Redesigning a minibinder against a Wilnyevirus billnye helix-turn-helix protein

The target is the helix-turn-helix DNA binding domain protein from Wilnyevirus billnye.

Target sequence: MSKPLSMAVSELTIRDGYGRVSKRYRMVRSNDIIKCLMTVSESSNEKHTQENIRKVIDMILDLNPNV

Starting minibinder sequence: MLEIELKMEKNDGSSATISMREIPLDDGRVLVAYKIIKTDENGNKSIKAFVILEDGDKSIEAPMDDKDPEFRKLFESPETAKKSAEKIAKKILN

A model of the two together, with the target as the first chain:
């Protein structure tokens, strides 16, 4: 049975303002990626960064309707 | 300068890459660069590129050409990205 709604491989990379710190997450589902992005957003404490991360989340949702 | 890169691949062989970079400018504004690359199951690519110039609660969205060298520089080294972002911001404000 195939899993047509699941991503086969997802990779999220986050770099800070110095370009040397990298966080990589390998996840199967869009919801797991969204949760990780929400955690990064909450830790930023900067409203504009939170809004910009929200736009990325919205793009993920547009690419993967009905998860 | 915060940078997010997400690579997604679906079961049908299609894929997408979302790239975002926040570039603080000298005058306190922030240029946020977005690039979305979609590859369909047949290997055909489409690219959406744009920037958002943020000034407090105000923002201006401007479409970009992914082949424009100034746009491509936004995703290079932080120093190169900063120089290009200052140029692009001046263009948007004019």
């Amino acid at each position: 049975m195939s899993k047509p709604l699941s991503m086969a491989v997802s990779e999220l990379t986050i770099r800070d303002g110095y370009g040397r710190v990298s966080k990589r997450y390998r996840m199967v589902r869009s919801n797991d990626i969204i949760k990780c992005l929400m955690t990064v957003s909450e830790s930023s404490n900067e409203k504009h960064t939170q809004e910009n991360i929200r736009k990325v989340i919205d793009m993920i949702l547009d690419l993967n309707p009905n998860v | 300068m915060l940078e997010i890169e997400l690579k997604m691949e679906k079961n049908d062989g299609s894929s997408a890459t979302i790239s975002m970079r926040e570039i603080p400018l000298d005058d306190g504004r922030v240029l946020v660069a977005y690039k979305i690359i979609k590859t369909d199951e047949n290997g055909n690519k489409s690219i959406k590129a744009f920037v958002i110039l943020e000034d407090g609660d105000k923002s201006i969205e401007a479409p970009m050409d992914d082949k424009d060298p100034e746009f491509r520089k936004l995703f290079e080294s932080p120093e190169t990205a900063k120089k290009s972002a200052e140029k692009i911001a001046k263009k948007i404000l004019n």

All structures and effects on binding described here are computed predictions, not measurements.

Mutant 1. What happens with E3→D/K38→Y, in the binder's first and third strands? Prediction: The calculation is indifferent, and the starting design remains the running best. Like E3, the shorter D3 lies against target R15 and hydrogen-bonds to it backbone to backbone, while Y38 takes over the contact of K38 with target L63. Binder M8 also reaches target I60, but the main interactions are simply preserved.

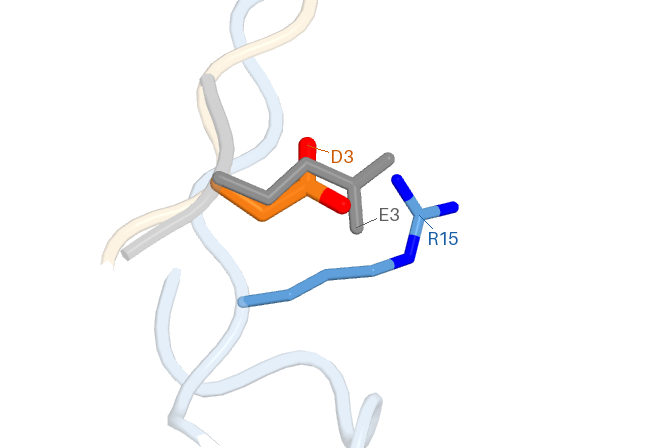
The E3→D mutation beside target R15, with the old side chain gray, the new one orange and target residues blue. Throughout, dashed lines are the polar contacts of just the one model drawn; the text goes by what most predictions agree on, which may be fewer bonds.

Mutant 2. How does A16→L, in the binder's second strand, fare? Prediction: It is disfavored by the calculation. A16 only grazes target L63, and with leucine there the binder can no longer be placed reliably on the target. A larger hydrophobic side chain can fill a gap, but this one may have too little room.

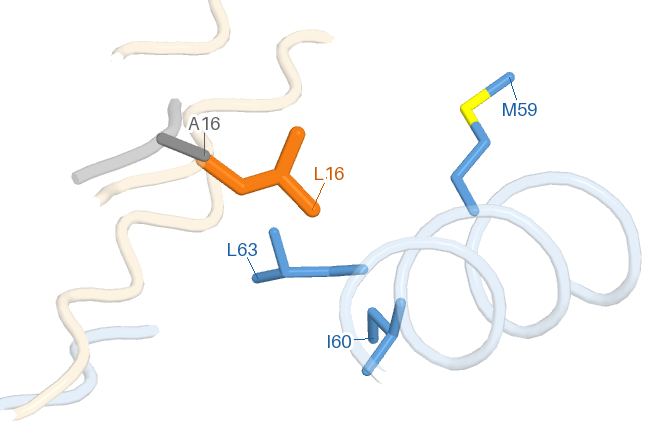
The A16→L mutation with target M59, I60 and L63.

Mutant 3. What comes of M8→F/E22→A, in the binder's first and second strands? Prediction: The calculation disfavors the pair. M8 rested against target M7, and E22 hydrogen-bonded to target T49 and N52; the mutant has no dependable modelled position. Alanine cannot make those side-chain bonds, and phenylalanine is less adaptable than methionine, so either could be responsible.

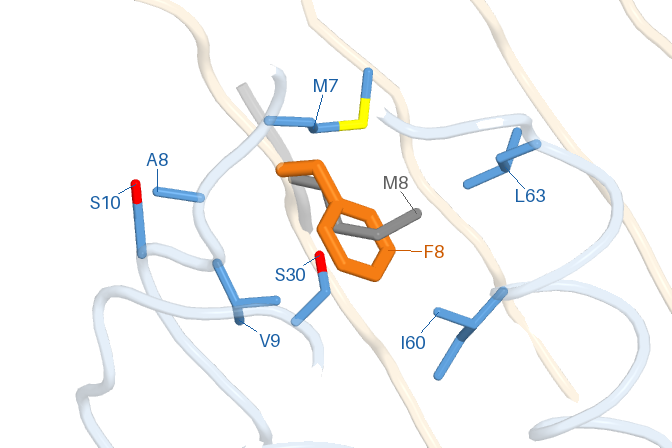
The M8→F mutation among target residues including M7, S10, I60 and L63.

Mutant 4. What about Y34→E/K38→R, both in the binder's third strand? Prediction: This mutant is disfavored. Y34 lay across target K55 and M59 and hydrogen-bonded to the backbone of target N52, while K38 touched target L63. After the mutations, the docking becomes uncertain. Putting a charge where a ring covered methionine is a plausible cause, although the arginine's effect cannot be separated.

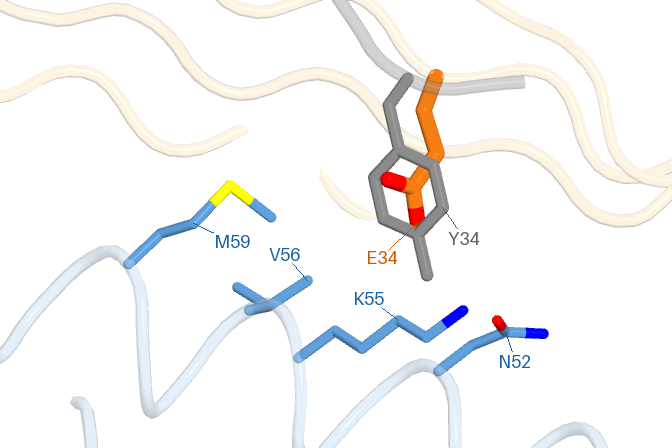
The Y34→E mutation with target N52, K55, V56 and M59.

Mutant 5. How does the binder respond to K10→L/V32→L, in its first and third strands? Prediction: The two leucines are disfavored by the calculation. K10 donated a hydrogen bond to the backbone of target L63, and V32 sat against target N52. Leucine cannot replace that bond and is bulkier than valine, but with no trustworthy complex to inspect, the cause remains open.

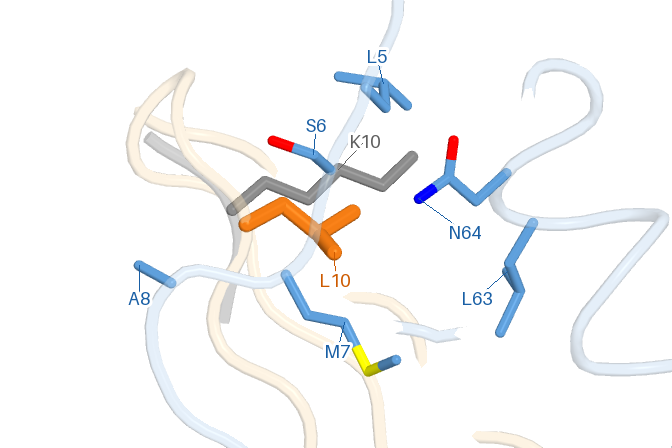
The K10→L mutation near target L5, S6, M7, A8, L63 and N64.

Mutant 6. What is the effect of E3→Y/E54→K, in the binder's first and fourth strands? Prediction: The calculation favors the pair, which becomes the running best. Y3 keeps the backbone bond and side-chain contact with target R15. K54 hydrogen-bonds to target N52, as E54 did, and adds a salt bridge to target E51. Elsewhere, binder E5 pairs with target R15 and binder F50 meets target K55, while binder M1 loses its backbone bond to target G17. A positive charge near E51 is an appealing explanation, though the tyrosine may contribute too.

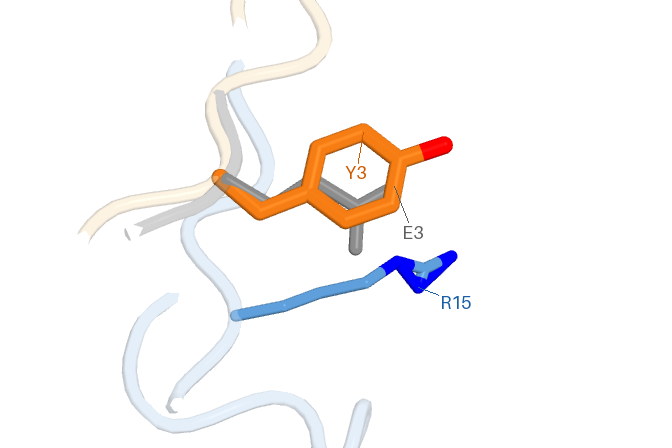
The E3→Y mutation beside target R15.

Mutant 7. What follows from D57→E/E61→D, in a binder loop and the fifth strand? Prediction: The result is about level, so the running best stands. D57 formed a salt bridge with target K47, which E57 only brushes. E61 was marginally in touch with target K55, and D61 has no persistent target contact. These peripheral interactions seem to matter little.

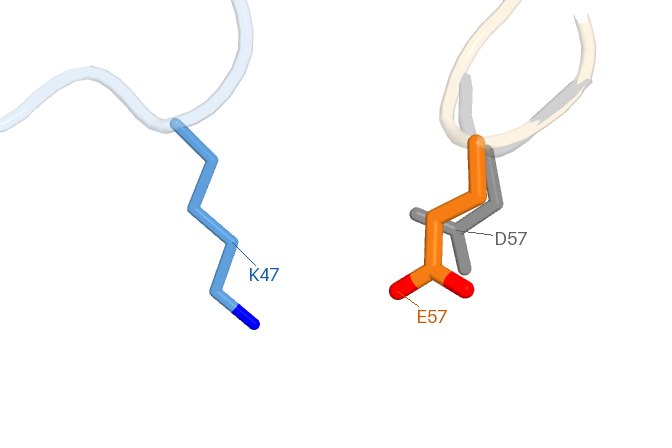
The D57→E mutation beside target K47.

Mutant 8. How does K10→F, at the end of the binder's first strand, turn out? Prediction: It is favored by the calculation and is carried forward. In the previous running best, K10 only skimmed target S6, M7, A8 and N64. F10 settles against target L5, S6 and M7, while binder M8 and E9 gain contacts with target M7 and V9, respectively. The gain belongs to this single mutation, probably because a broad ring covers the target loop better than a mobile lysine.

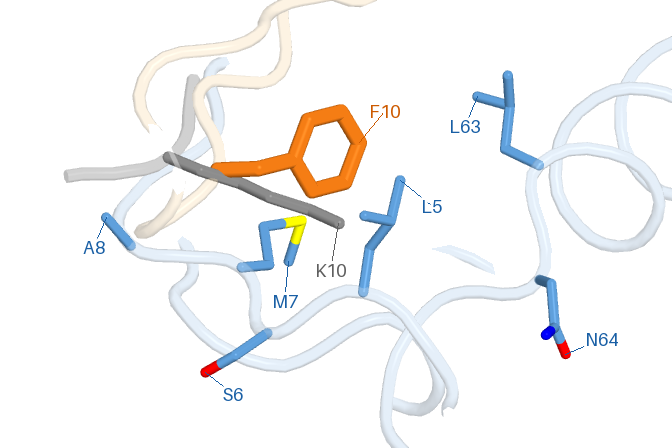
The K10→F mutation near target L5, S6, M7, A8, L63 and N64.

Mutant 9. What does M8→F/F50→Q do in the binder's first and fourth strands? Prediction: It is neither favored nor disfavored, and is not kept. F8 retains the methionine's contacts with target M7 and L63 and extends to S10 and I60. Q50 trades the ring's contacts with target K55 and M59 for a hydrogen bond to K55. Gains and losses may cancel. Since F8 fits here, suspicion for mutant 3 shifts toward E22→A, although the surrounding sequence differs.

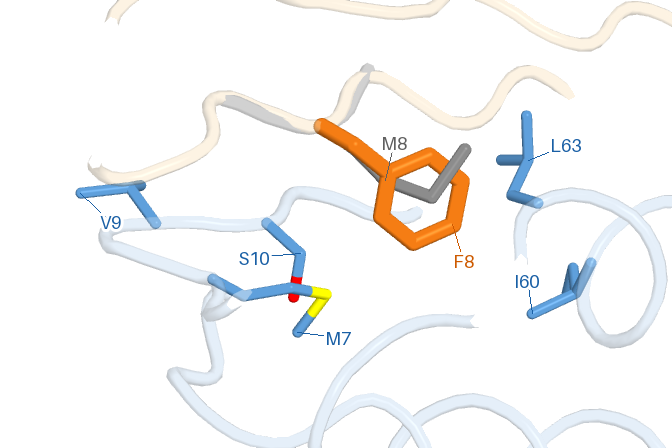
The M8→F mutation with target M7, V9, S10, I60 and L63.

Mutant 10. What is the outcome of L2→A/Y34→N, in the binder's first and third strands? Prediction: The calculation disfavors it. L2 leaned on target I53, whereas A2 just approaches target T49. N34 loses the tyrosine's bond to target N52 and its contact with K55, and scarcely reaches M59. Binder K54 also loses its bond to target N52. New hydrogen bonds from binder E22 apparently cannot make up for shrinking both side chains.

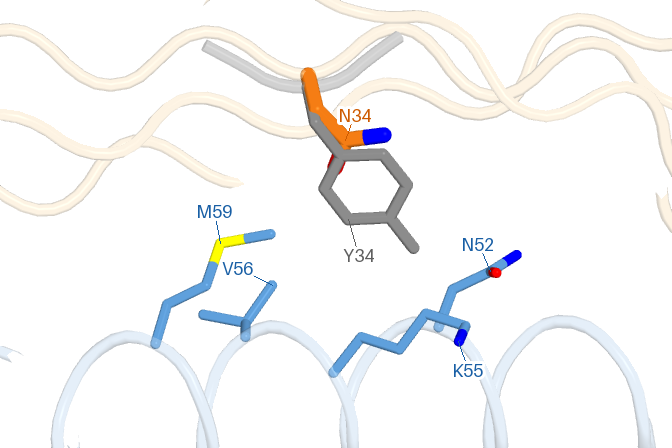
The Y34→N mutation with target N52, K55, V56 and M59.

Mutant 11. Where does L2→D/M8→A, both in the binder's first strand, lead? Prediction: This mutant is strongly disfavored by the calculation. D2 makes a backbone hydrogen bond with target R15 but abandons target I53. A8 still touches target M7, yet no longer reaches L63. Binder M1 moves against target I14 and I53, without rescuing the result. The likely cost is lost hydrophobic cover at both ends of the strand, together with a charge beside nonpolar target residues.

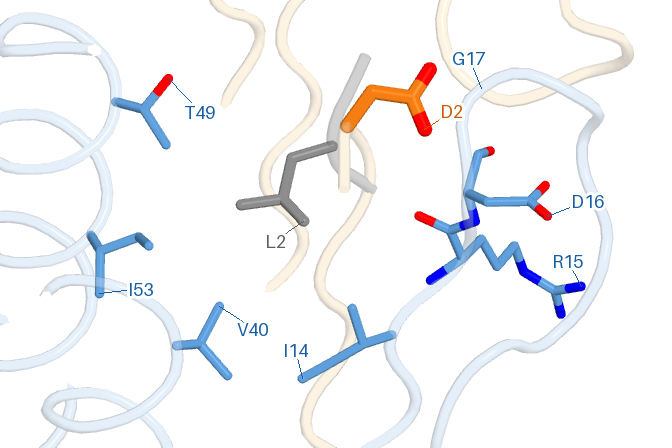
The L2→D mutation among target residues including I14, R15, V40 and I53.

Mutant 12. What happens when the same strand receives L2→I/E9→Q? Prediction: The calculation strongly favors this pair, making it the running best. I2 rests on target I14 instead of I53, and binder I4 and M20 now both meet I53. Q9 keeps the backbone bonds to target A8 and V9, though it loses the side-chain contact with V9. Isoleucine suits strands and may let the hydrophobic groups fit together better. Removing the charge at position 9 could also help, so neither mutation earns the credit alone.

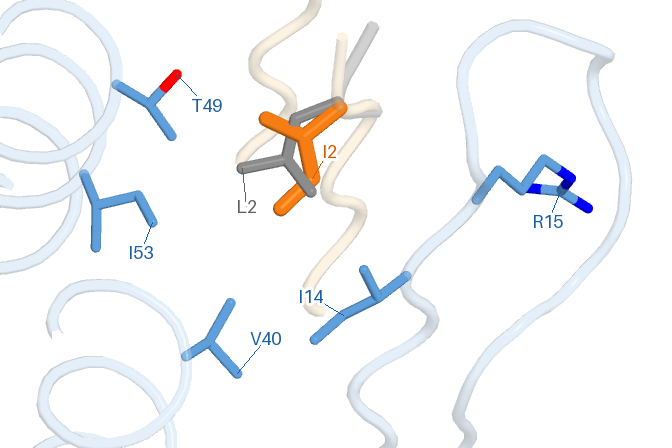
The L2→I mutation with target I14, R15, V40, T49 and I53.

Mutant 13. How about E5→S/N11→H, in the binder's first strand and the loop after it? Prediction: The calculation sees little difference, and the running best is unchanged. S5 preserves the backbone bond to target T13. H11 keeps the backbone bond to target S6 and still lies against S6 and A8, but lacks the asparagine's additional hydrogen bond to S6. Backbone pairing may be what matters most at these positions.

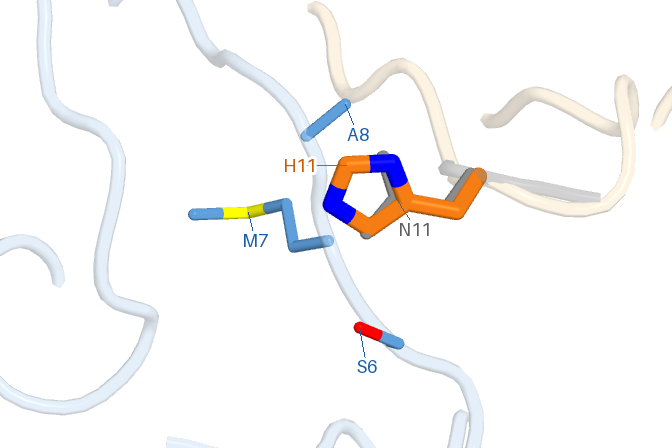
The N11→H mutation with target S6, M7 and A8.

Mutant 14. What does K38→Y do on its own in the binder's third strand? Prediction: It is disfavored by the calculation. K38 lay against target L63, but Y38 makes only glancing contact, and binder A16 loses its own contact with L63. A salt bridge between binder E5 and target R15 does not compensate. The ring seems to disturb the fit around L63; its tolerance in mutant 1 came with a different sequence and a second mutation.

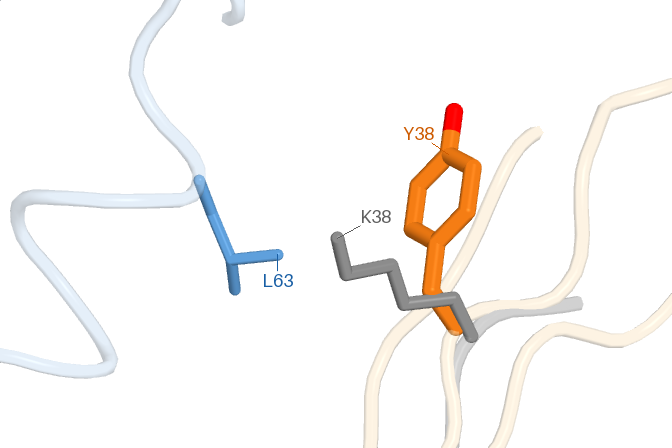
The K38→Y mutation beside target L63.

Mutant 15. What results from E22→M, in the binder's second strand? Prediction: The calculation disfavors the methionine. E22 hydrogen-bonded to target T49 and N52. M22 touches both, as well as target H48, but forms neither bond, and binder M20 slips away from target I53. Despite new contacts nearby, this polar patch appears to prefer a hydrogen-bonding partner, which would also fit mutant 3.

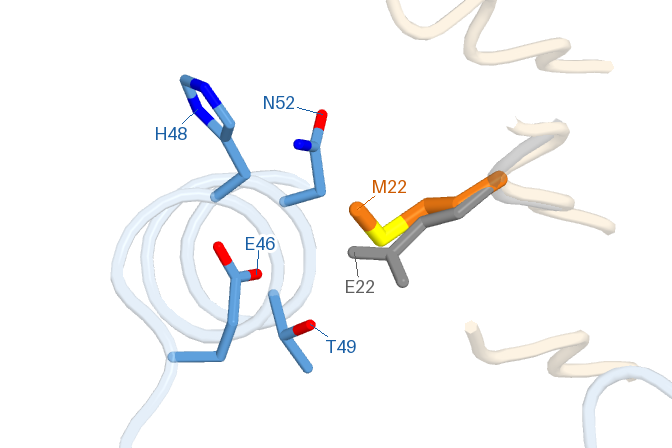
The E22→M mutation with target E46, H48, T49 and N52.

Mutant 16. How does E5→K/S14→D, in the binder's first and second strands, compare? Prediction: It is disfavored by a wide margin. K5 retains the backbone bond to target T13, while D14 gives up the serine's faint contact with target L5. Binder I4 gains target I14, and binder M20 loses target I53. These modest shifts do not explain so large a drop. Since serine was tolerated at position 5, losing glutamate is probably not the reason; repulsion between K5 and target R15, or a poorly placed charge on D14, might be.

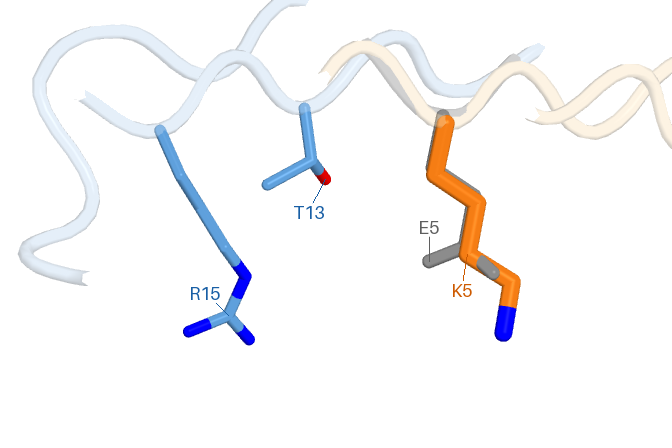
The E5→K mutation with target T13 and R15.

The best design overall is mutant 12, which carries L2→I/E3→Y/E9→Q/K10→F/E54→K. The calculation strongly favors it over the starting design and models its interface with confidence.

Final sequence: MIYIELKMQFNDGSSATISMREIPLDDGRVLVAYKIIKTDENGNKSIKAFVILKDGDKSIEAPMDDKDPEFRKLFESPETAKKSAEKIAKKILN

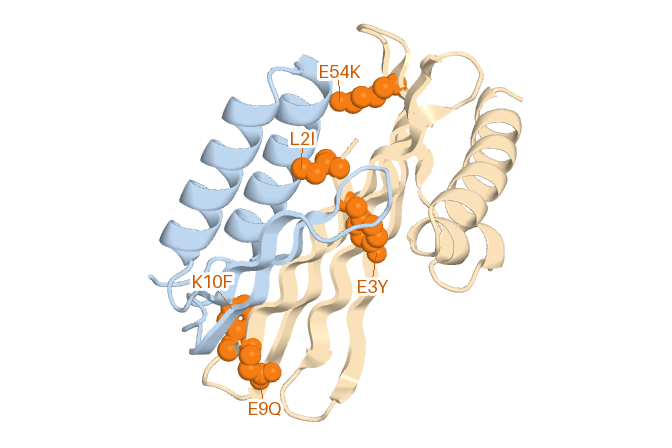
The whole final complex, with the target pale blue, the binder pale orange and the side chains that differ from the start as orange spheres.

What does this target want from a binder? The predictions favor a strand that pairs with the target's own, through backbone bonds from binder positions 3, 5, 7 and 9 to target R15, T13, E11, V9 and A8. Between them belong hydrophobic side chains: binder I2 against target I14, I4 against L37 and I53, L6 against L12, I33 and I60, and M8 against M7 and L63. An aromatic ring at binder position 10 suits the target loop from L5 to M7.

Along the target helix, the favored design places binder I18 and M20 over target I53, V56, M59 and I60, with binder Y34 spanning K55 and M59. The helix's polar end calls for polar partners: binder E22 for target T49 and N52, and binder K54 for target E51 and N52.

The predictions argue against leucine at binder position 16, tyrosine at 38 in the final sequence, and removing the hydrogen bonds at 22. With less certainty, because the mutations came in pairs, they also discourage small or acidic residues at 2, alanine at 8, short polar or acidic replacements for Y34, and lysine at 5 together with aspartate at 14.